Engineer: Which surface of the target does this nanobody cover? The target is a DUF5753 domain-containing protein from Actinomycetes.

Target sequence: MTTQPVHDGGALIPRPEKTFPALRAALAQVAPSRLAEMTTERDTVFTMATQSNSFGPIAMFQLKWATVIEIERFPDVARRLRAAEYAAQTLDHEDPAWRAAMDDIRQIMDGARAQVAGG

Starting nanobody: EVQLVESGGGVVQPGRSLRLSCAASGFSMFFYPQHWVRQAPGKGLEWIGWILGSGSTHYNPSLKSLVTISRDDSTNTLYLQMNSLRAEDTAIYYCARSETGPGIGPIDYWGKGTLVTVSS

A model of the two together, with the target as the first chain:
């Protein structure tokens, strides 16, 4: 049995598979305003993969959007990330709170990526 | 392997605008803060600004009105838009990546740089 950390509001949805249909369905539920962005990036990524004869662009696309969804499916984590990003954008670099905000962003991003990267 | 390759440098007249590009490979720019840094002849490094995965930007206050940093995640490309160029903007311009992890780590990867010469 896996114990949820202090994100006890639980996940809004299960973690999706990294296929485009699964990612799109998940994104529609947790961050529908970003659907157009994802669709546009998929079209560009498909073109790049075809022209370069490489799956690298597709893998980067999958990892990015799986990470976005991993964050967004936990509302308290998403809220913490947005607050930290706002602080990082508005505070002076010499303000200790600026560094704390950067640490939060990095920890949230690294944690979400780690959850989705190995599969 | 991680690579950063700048392009778009060259000779421009004062008062003109220029956009530099930085193509990244071996990592996704979404996950790492990206920086622009420049070095004028005979001078030290001058930080221009950075962009976070979210798209949030922060700039050197002395350059804030003259520069804009943007990123295209689908092409993994970083941009620096520079306006109203002056002779003192002549420099080698580098894109750079910050280390991830607790706190702000040192910049861990640098591009080779692209030379911008503003000449009247």

Analyst: A mostly helical surface. The binder's CDR1 lies against target Leu63, Lys64, Thr67 and their neighbours, CDR2 reaches target Glu85 and the loop residue His93, and CDR3 meets target Trp98, Asp103 and Arg106. Binder framework residues 73 to 76 also make contact. Numbering is sequential along each chain, with no antibody scheme. All structures and binding outcomes here are computed rather than measured.

Engineer: Should valine in place of binder Ser56 go into the affinity-maturation round?

Analyst: Yes; it is predicted to boost binding greatly. In CDR2, serine only grazes target Glu85 and Gln89, whereas valine packs against Glu85 and Ala88, probably giving that helix a better nonpolar partner. Binder Thr57 and Gly101 also gain hydrogen bonds to target Gln89 and Arg106, respectively, though some packing elsewhere is lost. This becomes the running best.

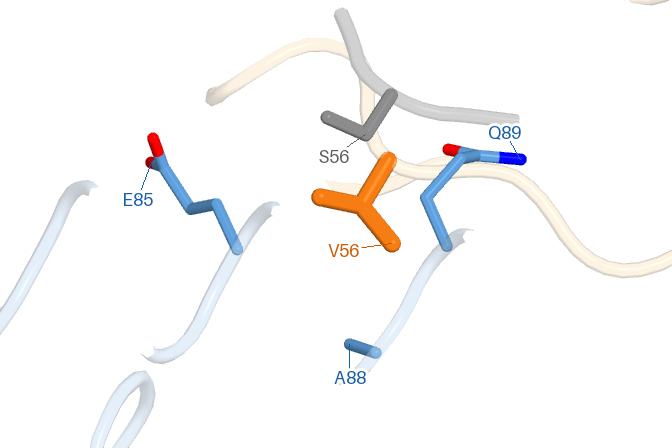
Valine in place of Ser56 beside target Glu85, Ala88 and Gln89, with the old side chain gray, the new one orange and target residues blue. Each close-up shows one of several predicted models, with close polar atoms joined by dashes; a bond that most other predictions lack is treated as absent in the text.

Engineer: Do glutamine in place of Val56 and asparagine in place of Gly103 make this binder stickier?

Analyst: No, far less sticky in the prediction. Valine packs on target Glu85 and Ala88, and the CDR3 glycine's backbone hydrogen-bonds to target Asp103. The variant cannot be placed reliably, so its contacts offer no explanation and neither edit takes the blame alone.

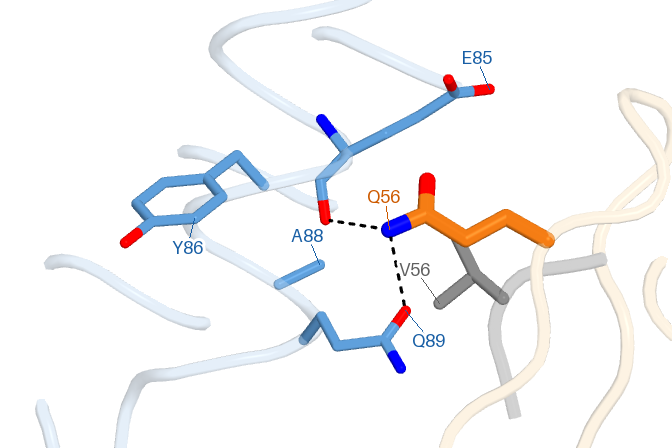
Glutamine in place of Val56, with target Glu85, Tyr86, Ala88 and Gln89.

Engineer: Would glutamate in place of Phe30 strengthen the binder's grip?

Analyst: No, it greatly weakens the modelled grip. This CDR1 phenylalanine rests on target Lys64 and Met109. Glutamate finds no lasting contact, and the binder sits differently. A carboxylate is probably a poor substitute for a ring against methionine and the hydrocarbon stem of lysine.

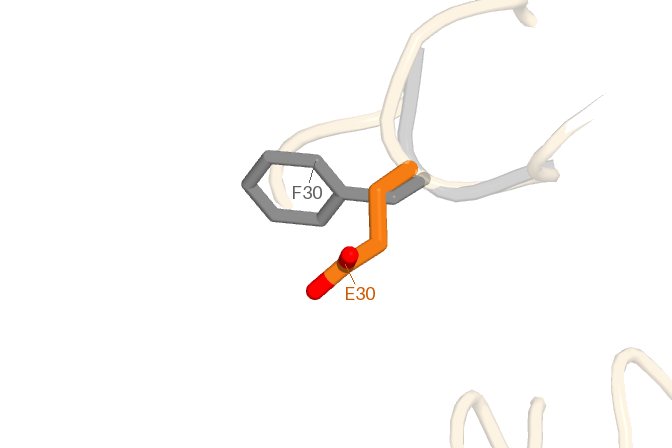
Glutamate in place of Phe30, with the old binder laid onto the new pose.

Engineer: With asparagine in place of Phe31, does the nanobody bind more tightly than the running best?

Analyst: No, it is expected to bind much less tightly. This CDR1 residue packs against target Leu63, Lys64, Thr67 and Arg113, while its backbone hydrogen-bonds to Arg106. No dependable pose emerges with asparagine, plausibly because a small polar amide cannot cover the same area.

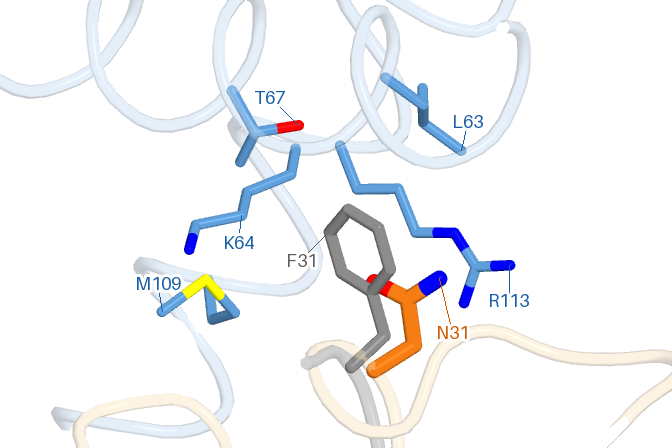
Asparagine in place of Phe31, laid onto the earlier pose, with target Leu63, Lys64, Thr67 and Arg113.

Engineer: Should glutamate in place of binder Phe31 go forward for maturation?

Analyst: No; it severely undermines predicted binding. The ring that covers target Leu63 and Thr67 is removed, and the binder's placement is again uncertain. Target Lys64 and Arg113 offer opposite charges, but these apparently cannot compensate for aromatic packing.

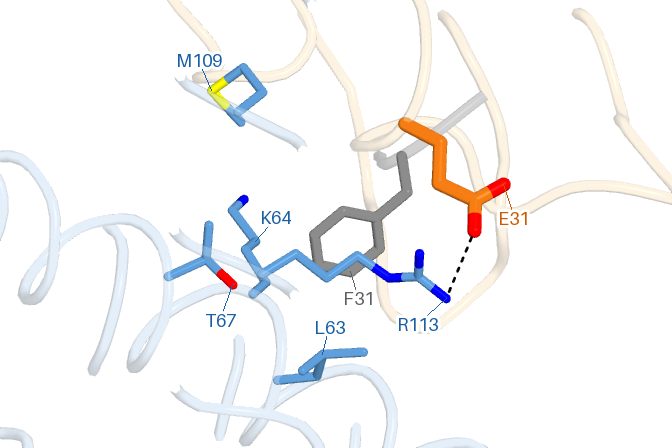
Glutamate in place of Phe31, with target Leu63, Lys64, Thr67, Met109 and Arg113.

Engineer: Does isoleucine in place of Thr57 make the binder stickier?

Analyst: No, it is modelled as less sticky. This CDR2 threonine hydrogen-bonds to target Gln89 through both backbone and side chain. Isoleucine has no hydroxyl and merely brushes Gln89. Losing those bonds is the likely cost, although packing also shifts at binder Phe30, Ser54 and Val56.

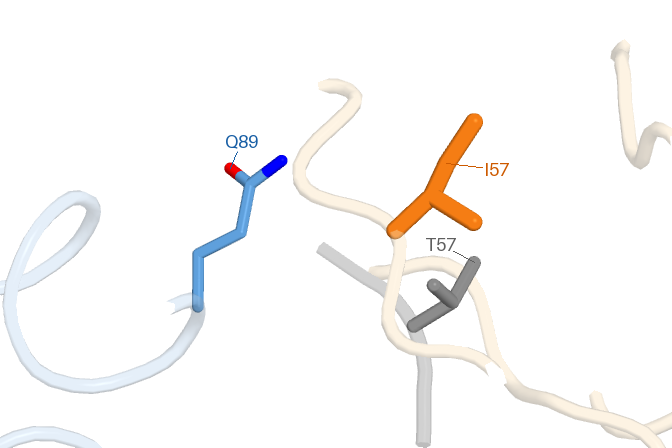
Isoleucine in place of Thr57, with target Gln89.

Engineer: Would glycine in place of Ser28 and leucine in place of Thr100 strengthen the binder's hold?

Analyst: No, the computed hold is much weaker. In the running best, the CDR1 serine lies against target Met60, and the CDR3 threonine skims target Arg106, Asp110 and Arg113. The variant has no trustworthy pose. Glycine might loosen its loop, or leucine might suit those charged neighbours poorly; this trial cannot separate them.

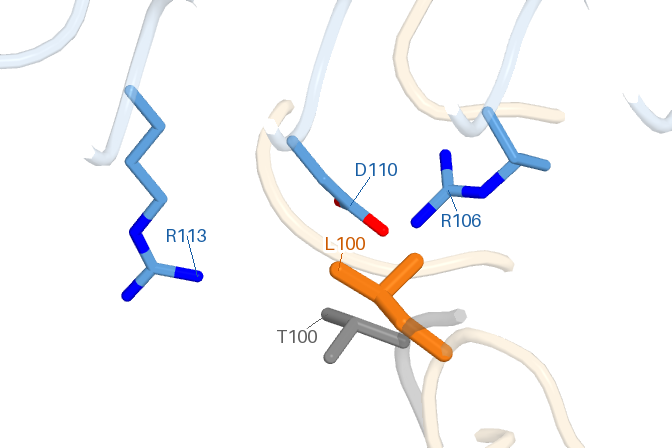
Leucine in place of Thr100, laid onto the earlier pose, with target Arg106, Asp110 and Arg113.

Engineer: With arginine in place of His58 and glycine in place of Pro102, does the nanobody bind more tightly?

Analyst: Yes, more tightly by prediction. The CDR2 histidine packs against and hydrogen-bonds to target His93. Arginine keeps both contacts, leans on target Gln89 and hydrogen-bonds to the backbone of Ala88 and Leu91. Its length and multiple donors seem suited to this helix end. In CDR3, proline lightly touches target Asp103 and Arg106, while glycine has no regular partner. Among other shifts, binder Trp50 leaves target Trp98 and Met102. Credit belongs to the pair, and both join Val56 in the running best.

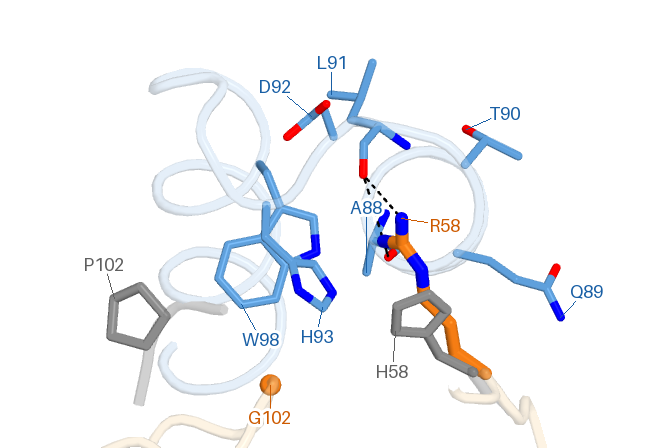
Arginine in place of His58 and glycine in place of Pro102, the old binder laid onto the new pose, with target Ala88 through His93 and Trp98.

Engineer: Does glutamine in place of binder Glu99 belong in the maturation round?

Analyst: It is optional; predicted binding seems unaffected. This CDR3 glutamate only grazes target Arg106, and glutamine makes no persistent contact, so the charge appears to contribute little. The running best keeps glutamate.

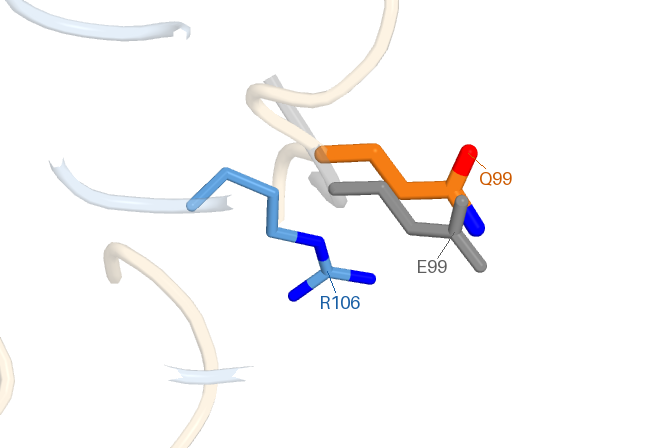
Glutamine in place of Glu99, with target Arg106.

Engineer: Is the binder stickier with glutamate in place of Phe31 and aspartate in place of Ser54?

Analyst: No, it is predicted to be far less sticky. Phenylalanine packs on target Leu63, Thr67 and Arg113, and the CDR2 serine hydrogen-bonds to target Glu85. The pose changes, and neither replacement holds a contact. Aspartate might repel Glu85, but glutamate at binder position 31 is already damaging alone, so aspartate's share is unknown.

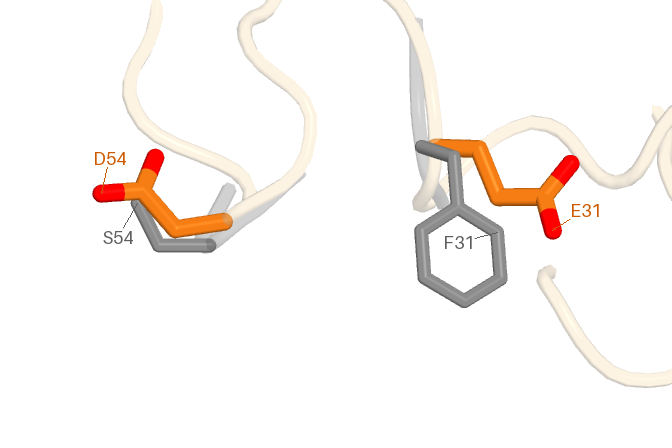
Glutamate in place of Phe31 and aspartate in place of Ser54, with the old binder laid onto the new pose.

Engineer: Would threonine in place of Trp50 strengthen how the binder grips?

Analyst: No, the expected grip weakens sharply. This CDR2 tryptophan now packs only on target Ala88, yet the threonine variant has no reliable placement. That contact hardly explains so large a loss; perhaps the bulky ring also supports the surrounding binder loops.

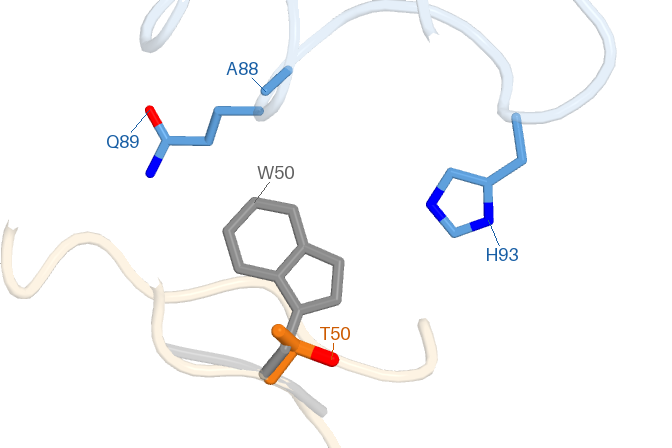
Threonine in place of Trp50, laid onto the earlier pose, with target Ala88, Gln89 and His93.

Engineer: With aspartate in place of Pro106, does the nanobody bind more tightly than the running best?

Analyst: Yes, modelled binding is tighter. This CDR3 proline has no consistent target partner, whereas aspartate forms a salt bridge with target Arg99. The new charge pair seems to outweigh binder Arg58 losing its contacts with target His93. The edit is carried forward.

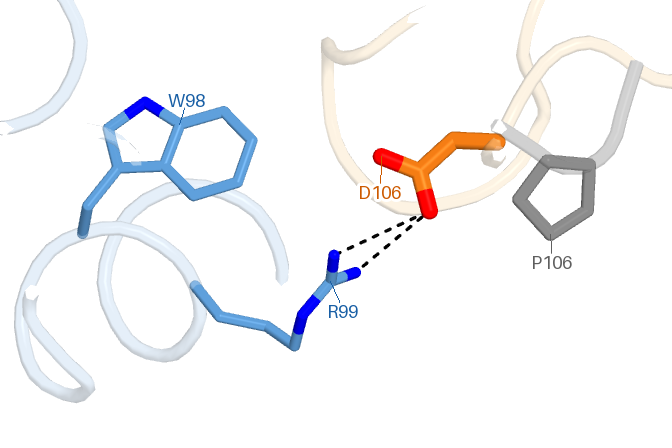
Aspartate in place of Pro106, with target Trp98 and Arg99.

Engineer: Should tyrosine in place of Arg58 and isoleucine in place of Gly102 enter the binder's maturation round?

Analyst: No; together they are predicted to undermine binding badly. Arginine hydrogen-bonds to the backbone of target Ala88, Gln89 and Leu91. Tyrosine packs on Gln89 and His93 without those bonds. Glycine skims target His93, Trp98 and Met102, while isoleucine settles against nothing on the target. The missing bonds are a plausible cause, but so is a branched side chain constraining CDR3.

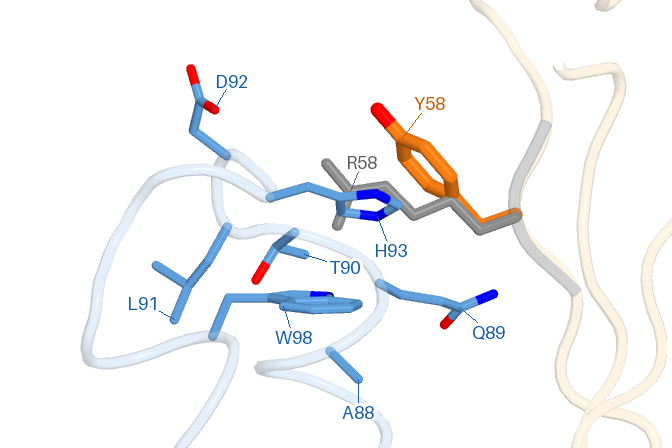
Tyrosine in place of Arg58, with target Ala88 through His93 and Trp98.

Engineer: Do tryptophan in place of Phe30 and arginine in place of Phe31 make the binder stickier?

Analyst: No, it is computed to be less sticky. Tryptophan keeps phenylalanine's contacts with target Lys64, Thr67 and Met109, trading Val68 for Leu63 and Arg113. At binder position 31, arginine loses target Leu63 and Thr67 and puts positive charge against Arg113. Repulsion may contribute, though neither edit is isolated.

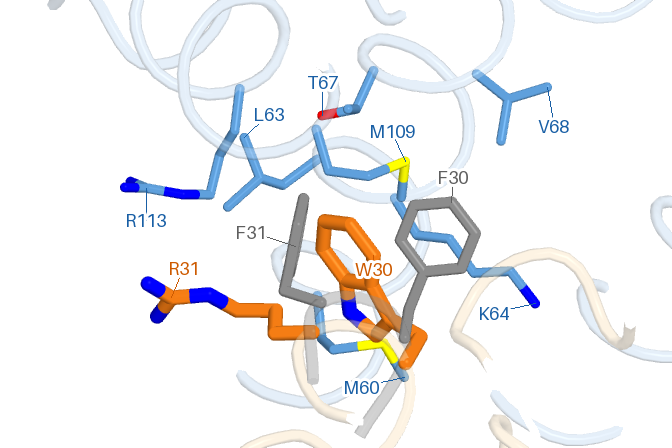
Tryptophan in place of Phe30 and arginine in place of Phe31, with target Leu63, Lys64, Thr67, Val68, Met109 and Arg113.

Engineer: Would methionine in place of Gln34 and serine in place of Thr100 strengthen the binder's grip?

Analyst: No, predicted binding stays roughly where it is. Neither residue at CDR1 position 34 engages the target steadily. Serine retains threonine's packing on target Arg106 and adds a hydrogen bond to Asp103, without evident benefit. Neither edit is kept.

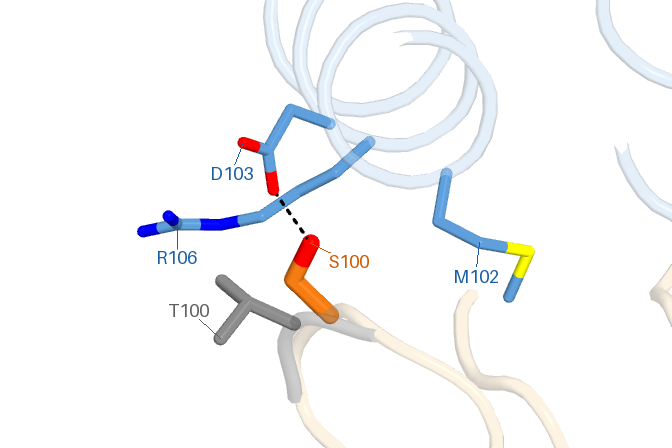
Serine in place of Thr100, with target Met102, Asp103 and Arg106.

Engineer: Does the variant with tyrosine in place of binder Phe31 bind more tightly?

Analyst: No, about as tightly in the prediction. Tyrosine preserves the ring's packing on target Leu63, Thr67 and Arg113, adding hydrogen bonds to Thr67 and the Leu63 backbone. These may only repay the cost of taking its hydroxyl out of water. The ring seems to be what matters, and phenylalanine stays.

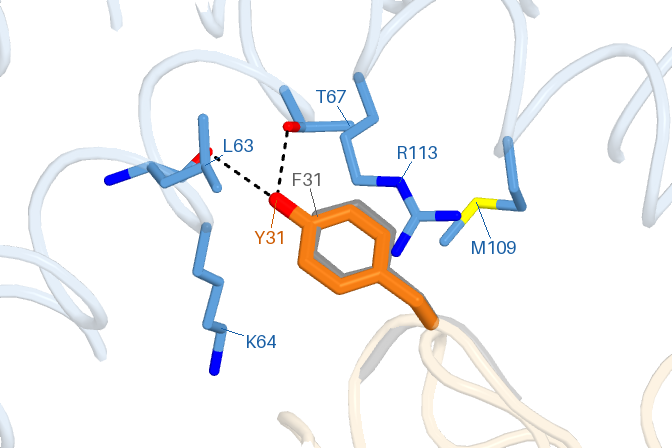
Tyrosine in place of Phe31, with target Leu63, Lys64, Thr67, Met109 and Arg113.

Engineer: Should the binder take phenylalanine in place of Val56 and serine in place of Thr100 into maturation?

Analyst: No; the pair lowers predicted binding. Phenylalanine touches target Glu85 and Gln89, just as valine now does, and serine again keeps target Arg106 while bonding to Asp103. The contacts do not explain the decline, though the ring may be too bulky.

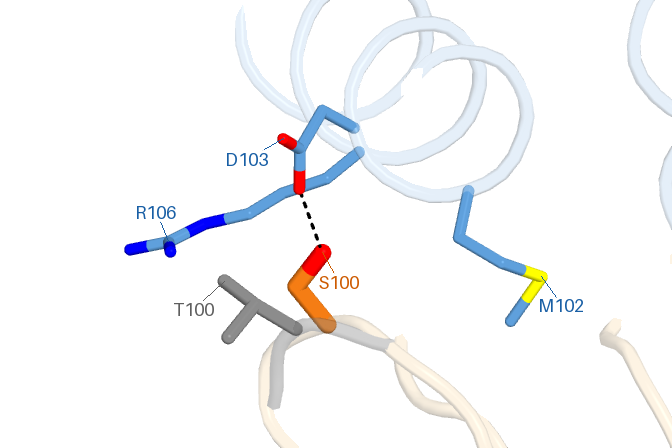
Serine in place of Thr100, beside target Met102, Asp103 and Arg106.

Engineer: Does serine in place of Thr100, alone, make the binder stickier?

Analyst: No, it is modelled as about equally sticky, so threonine stays. Both residues pack on target Arg106, and serine's extra bond to Asp103 brings no clear gain. This points to phenylalanine at binder position 56 as the liability in the previous trial.

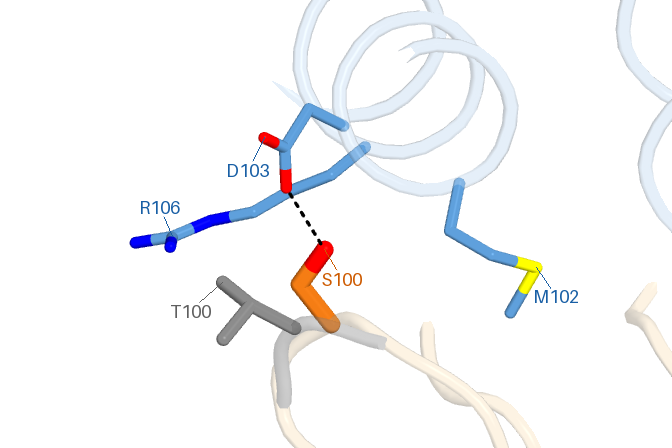
Serine in place of Thr100, near target Met102, Asp103 and Arg106.

Engineer: Which design is best overall?

Analyst: The one with valine in place of Ser56, arginine in place of His58, glycine in place of Pro102 and aspartate in place of Pro106. It is predicted to bind far better than the start, with a confidently modelled interface.

Final nanobody: EVQLVESGGGVVQPGRSLRLSCAASGFSMFFYPQHWVRQAPGKGLEWIGWILGSGVTRYNPSLKSLVTISRDDSTNTLYLQMNSLRAEDTAIYYCARSETGGGIGDIDYWGKGTLVTVSS

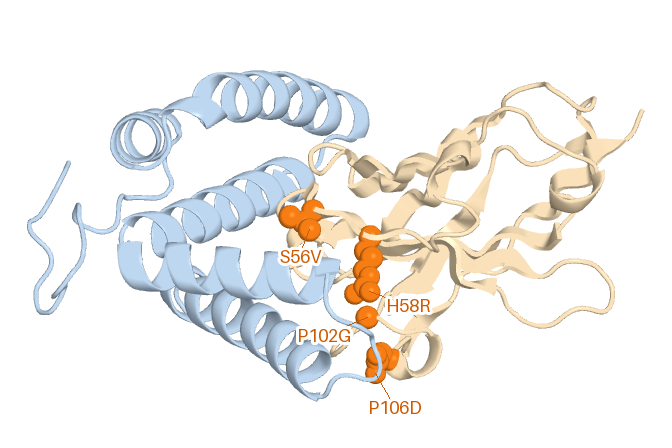
The whole final complex, with the target pale blue, the binder pale orange and side chains that differ from the start as orange spheres.

Engineer: What does this target want from a binder?

Analyst: The predictions favor aromatic rings at binder positions 30 and 31, against the target patch around Leu63, Thr67, Met109 and Arg113. Phenylalanine suits both, and tyrosine also serves at 31. In CDR2 they favor bulky Trp50, compact nonpolar Val56, Thr57 bonding to target Gln89, and Arg58 reaching the target backbone at the helix end, though its benefit is seen only alongside binder Gly102. In CDR3 they favor Asp106 opposite target Arg99.

They disfavor glutamate at binder position 30, glutamate or asparagine at 31, threonine at 50, isoleucine at 57 and probably a large ring at 56. Extra hydrogen bonds from binder positions 31 and 100 bring little expected gain, so preserving the aromatic packing and the CDR2 contacts comes first.